Nanobody edits at the surface of the mRNA interferase HigB

The starting design is a nanobody that rests on its target, the mRNA interferase HigB, through its CDR2 and CDR3 loops. All structures and binding outcomes here are computed, not measured.

Target sequence: MRVISKKALLDFIKRHPGARSALLTWYSLAQACLAYGYNDLKQTFAGVDYVPPQYTVFDVGGNRFRIVAAIHYNRQSIFVRHVMTHAEYDLWTRKNLNS

Starting nanobody: EVQLVESGGGLVQPGGSLRLSCAASGRTSGLWIMAWFRQAPGQEREFVAGIVLDIRALLYADSVRGRFTNSRDNSKNTLYLQMNSLRAEDTAVYYCAAATKETNPFNPRPEDMDYWGQGTLVTVSS

Computed backbone of the complex, before any changes:
Amino acid sequence: MRVISKKALLDFIKRHPGARSALLTWYSLAQACLAYGYNDLKQTFAGVDYVPPQYTVFDVGGNRFRIVAAIHYNRQSIFVRHVMTHAEYDLWTRKNLNS
Amino acid sequence: EVQLVESGGGLVQPGGSLRLSCAASGRTSGLWIMAWFRQAPGQEREFVAGIVLDIRALLYADSVRGRFTNSRDNSKNTLYLQMNSLRAEDTAVYYCAAATKETNPFNPRPEDMDYWGQGTLVTVSS
């Protein structure tokens, strides 16, 4: 699938150099992945969760990091919305998903 | 050091199922990949299935995709291979392997693995 964009990953890596291996490996595998739904995606990424109504969240770096994406399966595109630490993600969920 | 011990091999009829286990012990926290390889008589070891541990990405050779399922238990020290719809060409010694350094996840090679189990024989025969 197309991953939009690598820049979001590289910017996070600048702030968190320890994320480099996990994020770039994720990027390569996500580009090669052909998935037509969440269940199909989970066959490649066992650590993925669907967060309704619009988010797919990848657990990377041994639970240290999260990639929050919007996925358009009909366009074969993954839009990276956020790249966060575990702590940042917890705060983000309180503000944005728990009303 | 990492020790890998396979189990679950045996004799099974075509179309049957087996579940292989690989118990890992020692300094397992530094592993990048755990994988299954197999070797039929007169053949080189070939990649079967694996998991990139940092991102929990599941990898499969094309010959087994849809028939074999790779997983880890909650202890994260045991790798399983559920083998369904077995065929005669699946007959081989199955090896668990692991590596500490990053390798090409699209083409895992035996030469890139740091640790090997002793193997478990799977025979698919009518």

Numbering is sequential along each chain, with no antibody scheme. CDR2 makes backbone hydrogen bonds with the target's Thr44, Ala46, Gly61 and Gly62, and a salt bridge with its Asp59. CDR3 lies against the target helix spanning Ser21 to Ala32. Below, edited residues are the binder's, and the residues they touch are HigB's.

1. What comes of phenylalanine in place of Ala57 and tryptophan in place of Phe106? Ala57 grazes Leu29 and Thr44, while Phe106 packs against Ser28, Leu29 and Ala32. The mutant is predicted to weaken binding sharply. No reliable pose emerges, perhaps because one or both larger side chains crowd the helix.

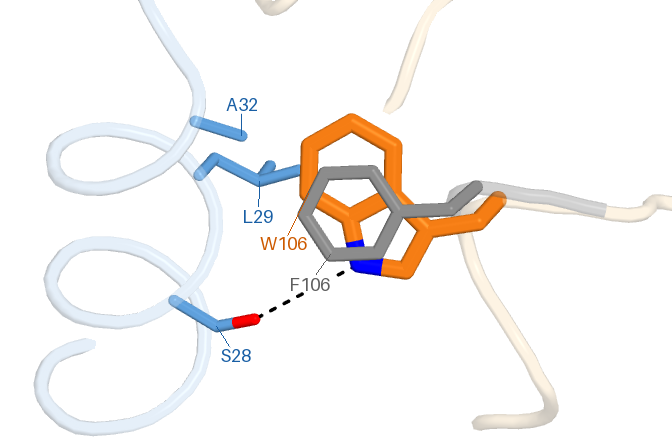
Tryptophan (orange, new) in place of Phe106 (gray, old), beside the target's Ser28, Leu29 and Ala32 (blue). These views use one predicted model apiece and draw its polar contacts as dashes; the text goes by what most predictions agree on, which may be fewer bonds.

2. How about tyrosine in place of Ala57 and histidine in place of Phe106, both of which touch Leu29? This mutant comes out behind in the prediction. Tyr57 gains packing against Leu29, Thr44 and Phe45, but His106 keeps only Leu29, and the binder's Ile55 trades Ala22 for Leu29. The more polar histidine may cover the helix less well.

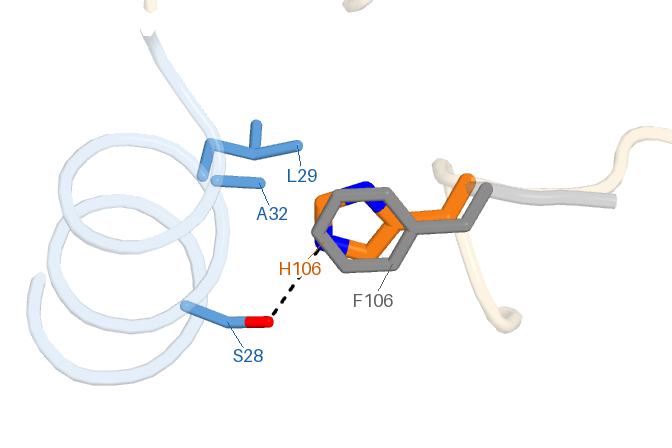
Histidine in place of Phe106, near the target's Ser28, Leu29 and Ala32.

3. What follows from asparagine in place of Asp54 and isoleucine in place of Leu58? Asp54 bonds through its backbone to Gly61 and Gly62, and Leu58 does so to Thr44 while touching Ala46. The pair is expected to reduce affinity. Those bonds survive; Asn54 loses packing on Gly61 and Ile58 adds some on Thr44. Such small shifts offer no clear explanation.

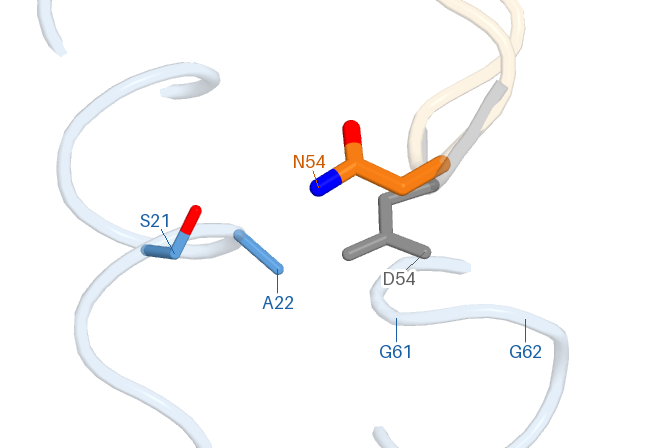
Asparagine in place of Asp54, near the target's Gly61 and Gly62.

4. What about isoleucine in place of Val52, which brushes Thr25, and serine in place of Asp54, which lies against Gly61? The edits are predicted to strengthen binding, and this mutant becomes the current lead. Ile52 lightly touches Leu29 as well, and Ser54 retains both backbone bonds. A small, neutral residue may suit the glycine loop, though either edit could be responsible.

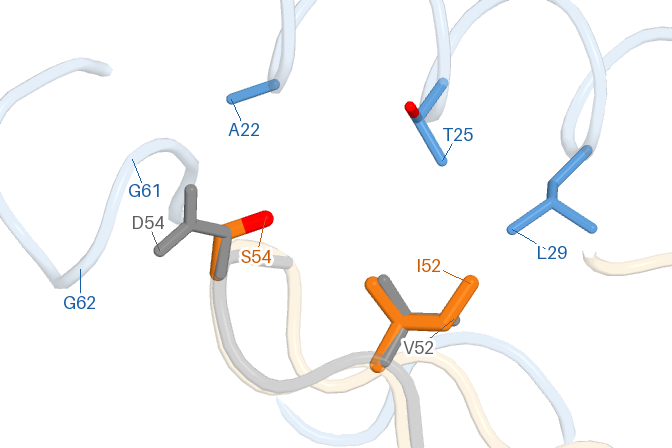
Serine in place of Asp54 and isoleucine in place of Val52, with the target's Thr25, Leu29, Gly61 and Gly62.

5. How does the lead take aspartate in place of Ile55 and asparagine in place of Arg56? Ile55 nestles among Ala22, Thr25, Trp26 and Val60; Arg56 now rests on Ala46 and bonds to its backbone. The mutant falls far behind in the prediction and has no dependable pose. Burying a charge in that largely nonpolar patch is probably costly.

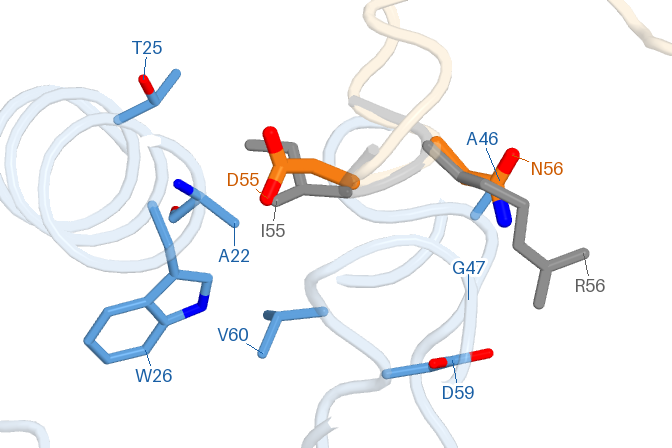
Aspartate in place of Ile55 and asparagine in place of Arg56, overlaid on the earlier pose near the target's Trp26, Ala46 and Val60.

6. What happens with leucine in place of Ser54, beside Gly61 and Gly62, and methionine in place of Ile55, against Trp26 and Val60? They are predicted to impair binding severely. The model cannot place the binder with confidence. Leucine may crowd the glycines, or flexible methionine may fit less snugly than isoleucine.

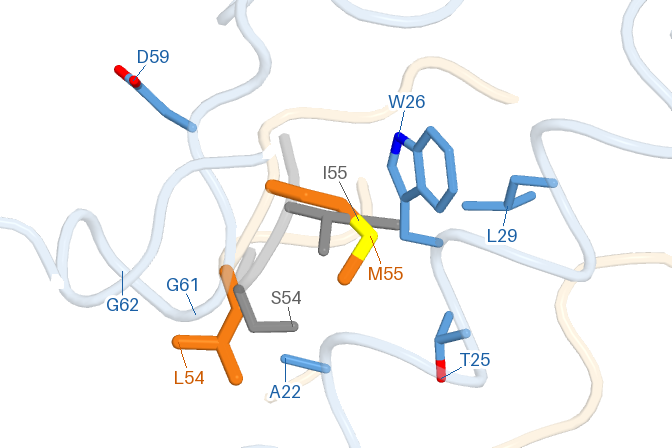
Methionine in place of Ile55 and leucine in place of Ser54, near the target's Trp26, Gly61 and Gly62.

7. What of tyrosine in place of Leu59, which skims Leu29, and isoleucine in place of Phe106, which spans Ser28, Leu29 and Ala32? This is expected to reduce affinity greatly. The pose becomes uncertain. A ring at 59 may be too bulky, or isoleucine a poor substitute for a flat ring at 106.

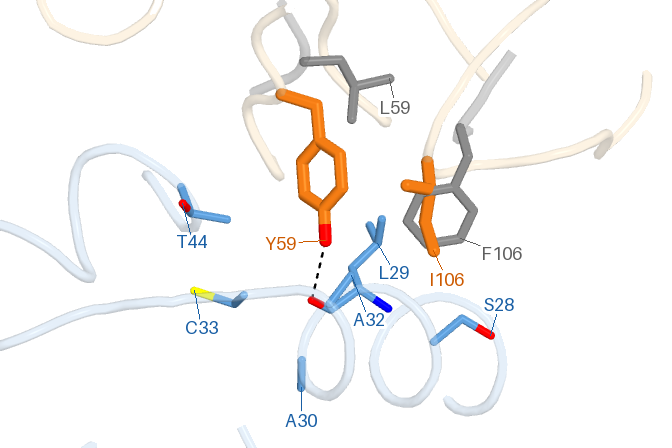
Isoleucine in place of Phe106 and tyrosine in place of Leu59, near the target's Ser28, Leu29 and Ala32.

8. How do glutamine in place of Ala57 and glycine in place of Glu102 fare? Ala57 just reaches Leu29 and Thr44, and Glu102 hydrogen-bonds to Ser21. The prediction puts the mutant far behind, without a trustworthy pose. Glycine removes the bonding side chain and may loosen CDR3, while glutamine may be awkward beside nonpolar Leu29.

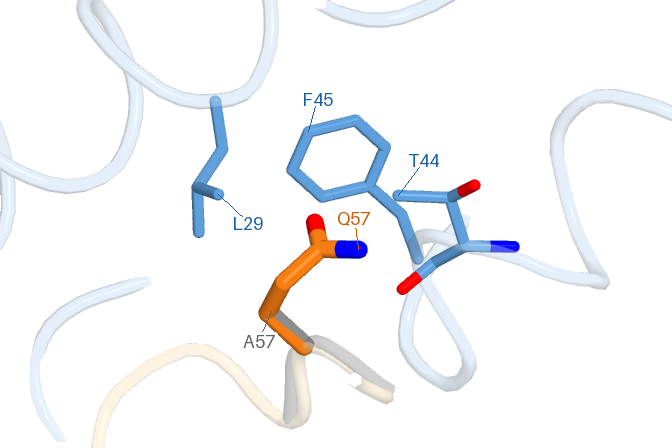
Glutamine in place of Ala57, overlaid on the earlier pose near the target's Leu29, Thr44 and Phe45.

9. What results from valine in place of Ile52 and glycine in place of Leu58? Ile52 brushes Thr25 and Leu29; Leu58 bonds to Thr44 and covers Ala46. The pair is predicted to weaken binding greatly, leaving no settled pose. Since the starting design accommodates valine, glycine is the likelier cause, removing packing and making the backbone more flexible.

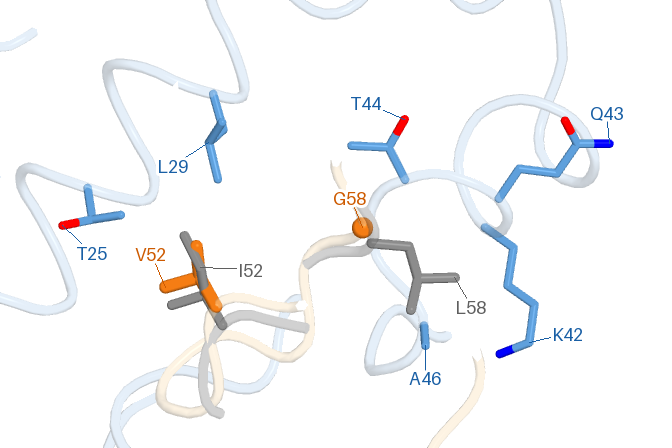
Glycine in place of Leu58 and valine in place of Ile52, near the target's Thr25, Leu29, Thr44 and Ala46.

10. What about valine in place of Ile55, in the patch around Trp26, and arginine in place of Ala57, close to Leu29 and Thr44? The mutant is predicted to impair binding heavily. No credible placement is found. Valine may underfill the patch, or arginine may bring charge into nonpolar surroundings.

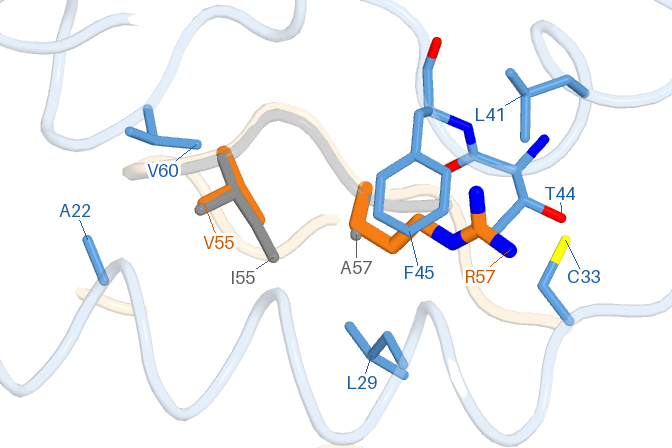
Valine in place of Ile55 and arginine in place of Ala57, overlaid on the earlier pose near the target's Leu29, Thr44 and Val60.

11. What is the effect of alanine in place of Ser54, at the glycine loop, and leucine in place of Phe106, on the helix? Predicted binding is about unchanged, so the lead stays. Ala54 keeps both backbone bonds, Leu106 touches only Ala32, and the binder's Pro105 adds Thr25. Serine's hydroxyl and the ring at 106 both seem dispensable, unless the edits offset each other.

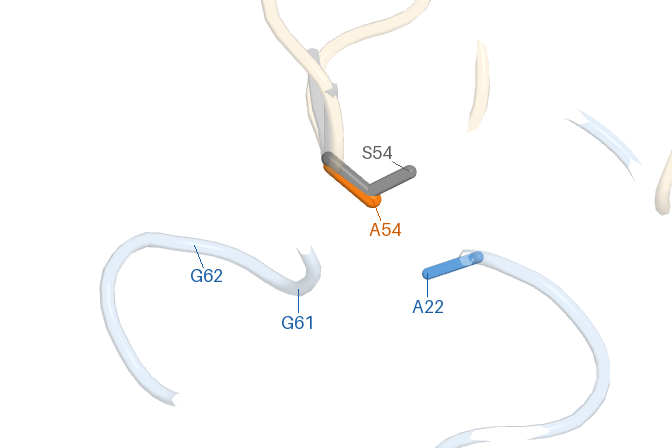
Alanine in place of Ser54, near the target's Ala22, Gly61 and Gly62.

12. How about phenylalanine in place of Trp32, a CDR1 residue resting on Thr25, and glutamate in place of Pro105, which rests on Leu29? The mutant comes out far behind in the prediction. Phe32 still meets Thr25 and the binder's Asn104 picks up Ser28, but Glu105 has no lasting contact. Losing proline's nonpolar packing and stiffness is a plausible cause.

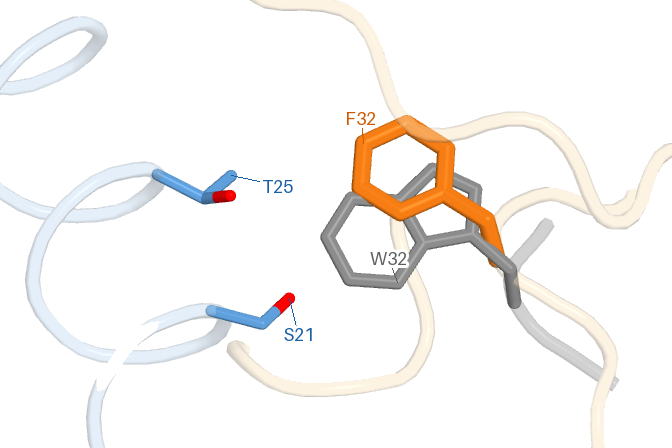
Phenylalanine in place of Trp32, near the target's Ser21 and Thr25.

13. What comes of leucine in place of Arg56, which lies on Ala46, and phenylalanine in place of Leu59, at the edge of Leu29? They are expected to reduce affinity steeply, and the pose is unreliable. As in mutant 7, a ring at 59 is suspect, though leucine may contribute.

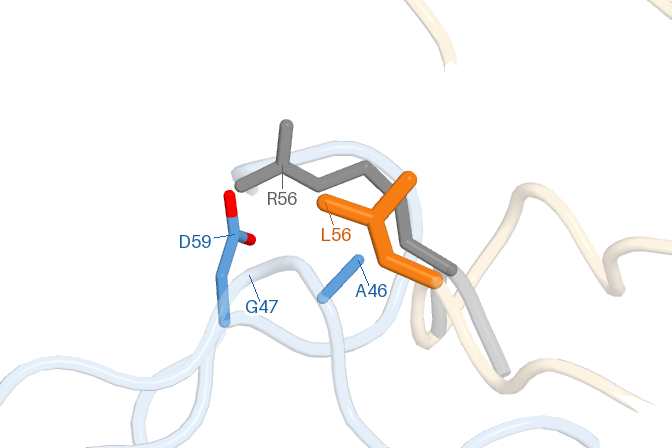
Leucine in place of Arg56, near the target's Ala46, Gly47 and Asp59.

14. What follows from glutamate in place of Trp32 and tryptophan in place of Pro105, which touch Thr25 and Leu29 respectively? The edits are predicted to weaken binding substantially. Glu32 loses contact, while the binder's Trp105, Thr103 and Asn104 form new hydrogen bonds with Thr25 or Ser28. However, its Glu102 releases Ser21 and its Leu58 leaves Ala46, suggesting a shift that costs more than it gains.

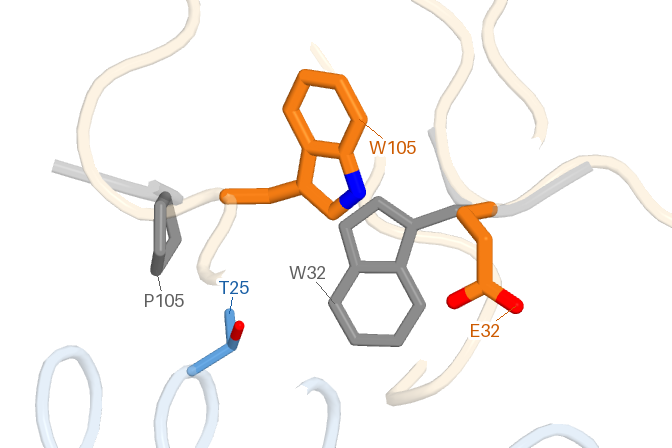
Tryptophan in place of Pro105 and glutamate in place of Trp32, near the target's Thr25, with the old binder overlaid on the new pose.

15. What happens with phenylalanine in place of Leu59 and leucine in place of Phe106, both neighbors of Leu29? The mutant trails far behind in the prediction. Leu106 holds Leu29 and Ala32, but Phe59 finds no steady partner, and the binder's Trp32 and Leu58 lose their packing. Leu106 is tolerated in mutant 11, which points toward Phe59.

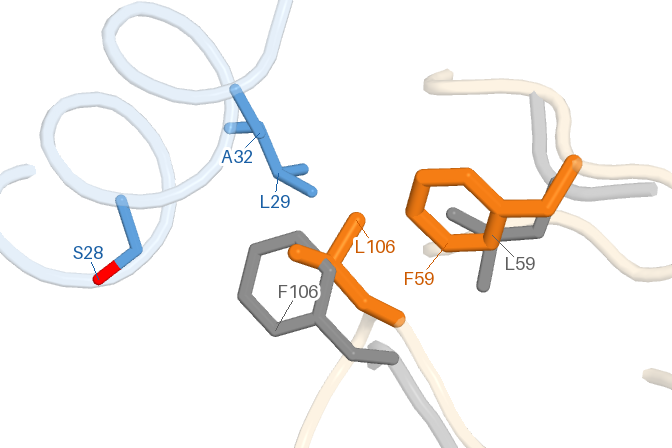
Leucine in place of Phe106 and phenylalanine in place of Leu59, near the target's Ser28, Leu29 and Ala32.

16. What of tyrosine in place of Arg56, which lies on Ala46, and phenylalanine in place of Met113, which has no steady target contact? The pair is expected to enhance affinity and becomes the current lead. Tyr56 keeps the Ala46 backbone bond and packing and adds Gly47 and Asp59, while the binder's Ser54 settles against Gly61. The flat ring probably suits this shallow surface, although Phe113, still out of contact, could help indirectly.

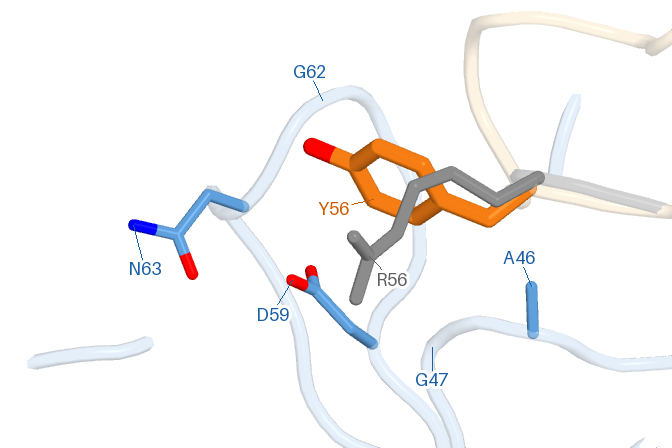
Tyrosine in place of Arg56, near the target's Ala46, Gly47 and Asp59.

The best design overall is mutant 16, carrying Ile52, Ser54, Tyr56 and Phe113. It has a confidently modelled interface and is predicted to bind more strongly than the start.

Final nanobody: EVQLVESGGGLVQPGGSLRLSCAASGRTSGLWIMAWFRQAPGQEREFVAGIILSIYALLYADSVRGRFTNSRDNSKNTLYLQMNSLRAEDTAVYYCAAATKETNPFNPRPEDFDYWGQGTLVTVSS

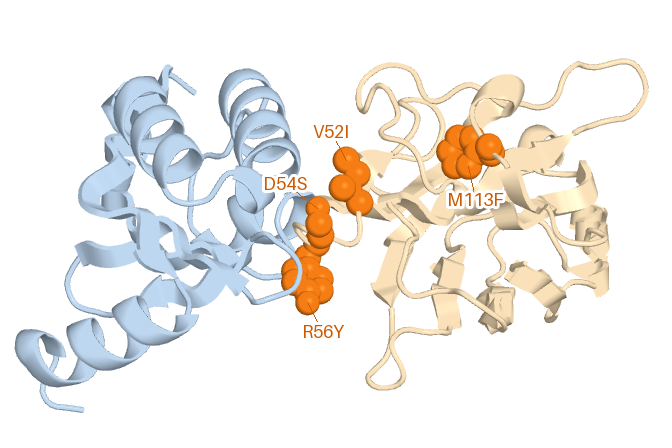
The final complex, with the target pale blue, the binder pale orange and side chains differing from the start as orange spheres.

So what does HigB want from a binder? The predictions favor a CDR2 whose backbone at 54, 56 and 58 bonds to the target's loops and Thr44. They favor a small, neutral residue at 54, isoleucine at 55, tyrosine at 56 and leucine at 58. Against the target helix, they favor keeping the binder's Trp32, Leu59, Glu102 and Pro105, with phenylalanine or possibly leucine at 106.

They disfavor charge at 55, larger residues at 57, glycine at 58 or 102, aromatic rings at 59 and replacing Pro105. Because every edit is tested in a pair, these preferences for individual positions remain inferences.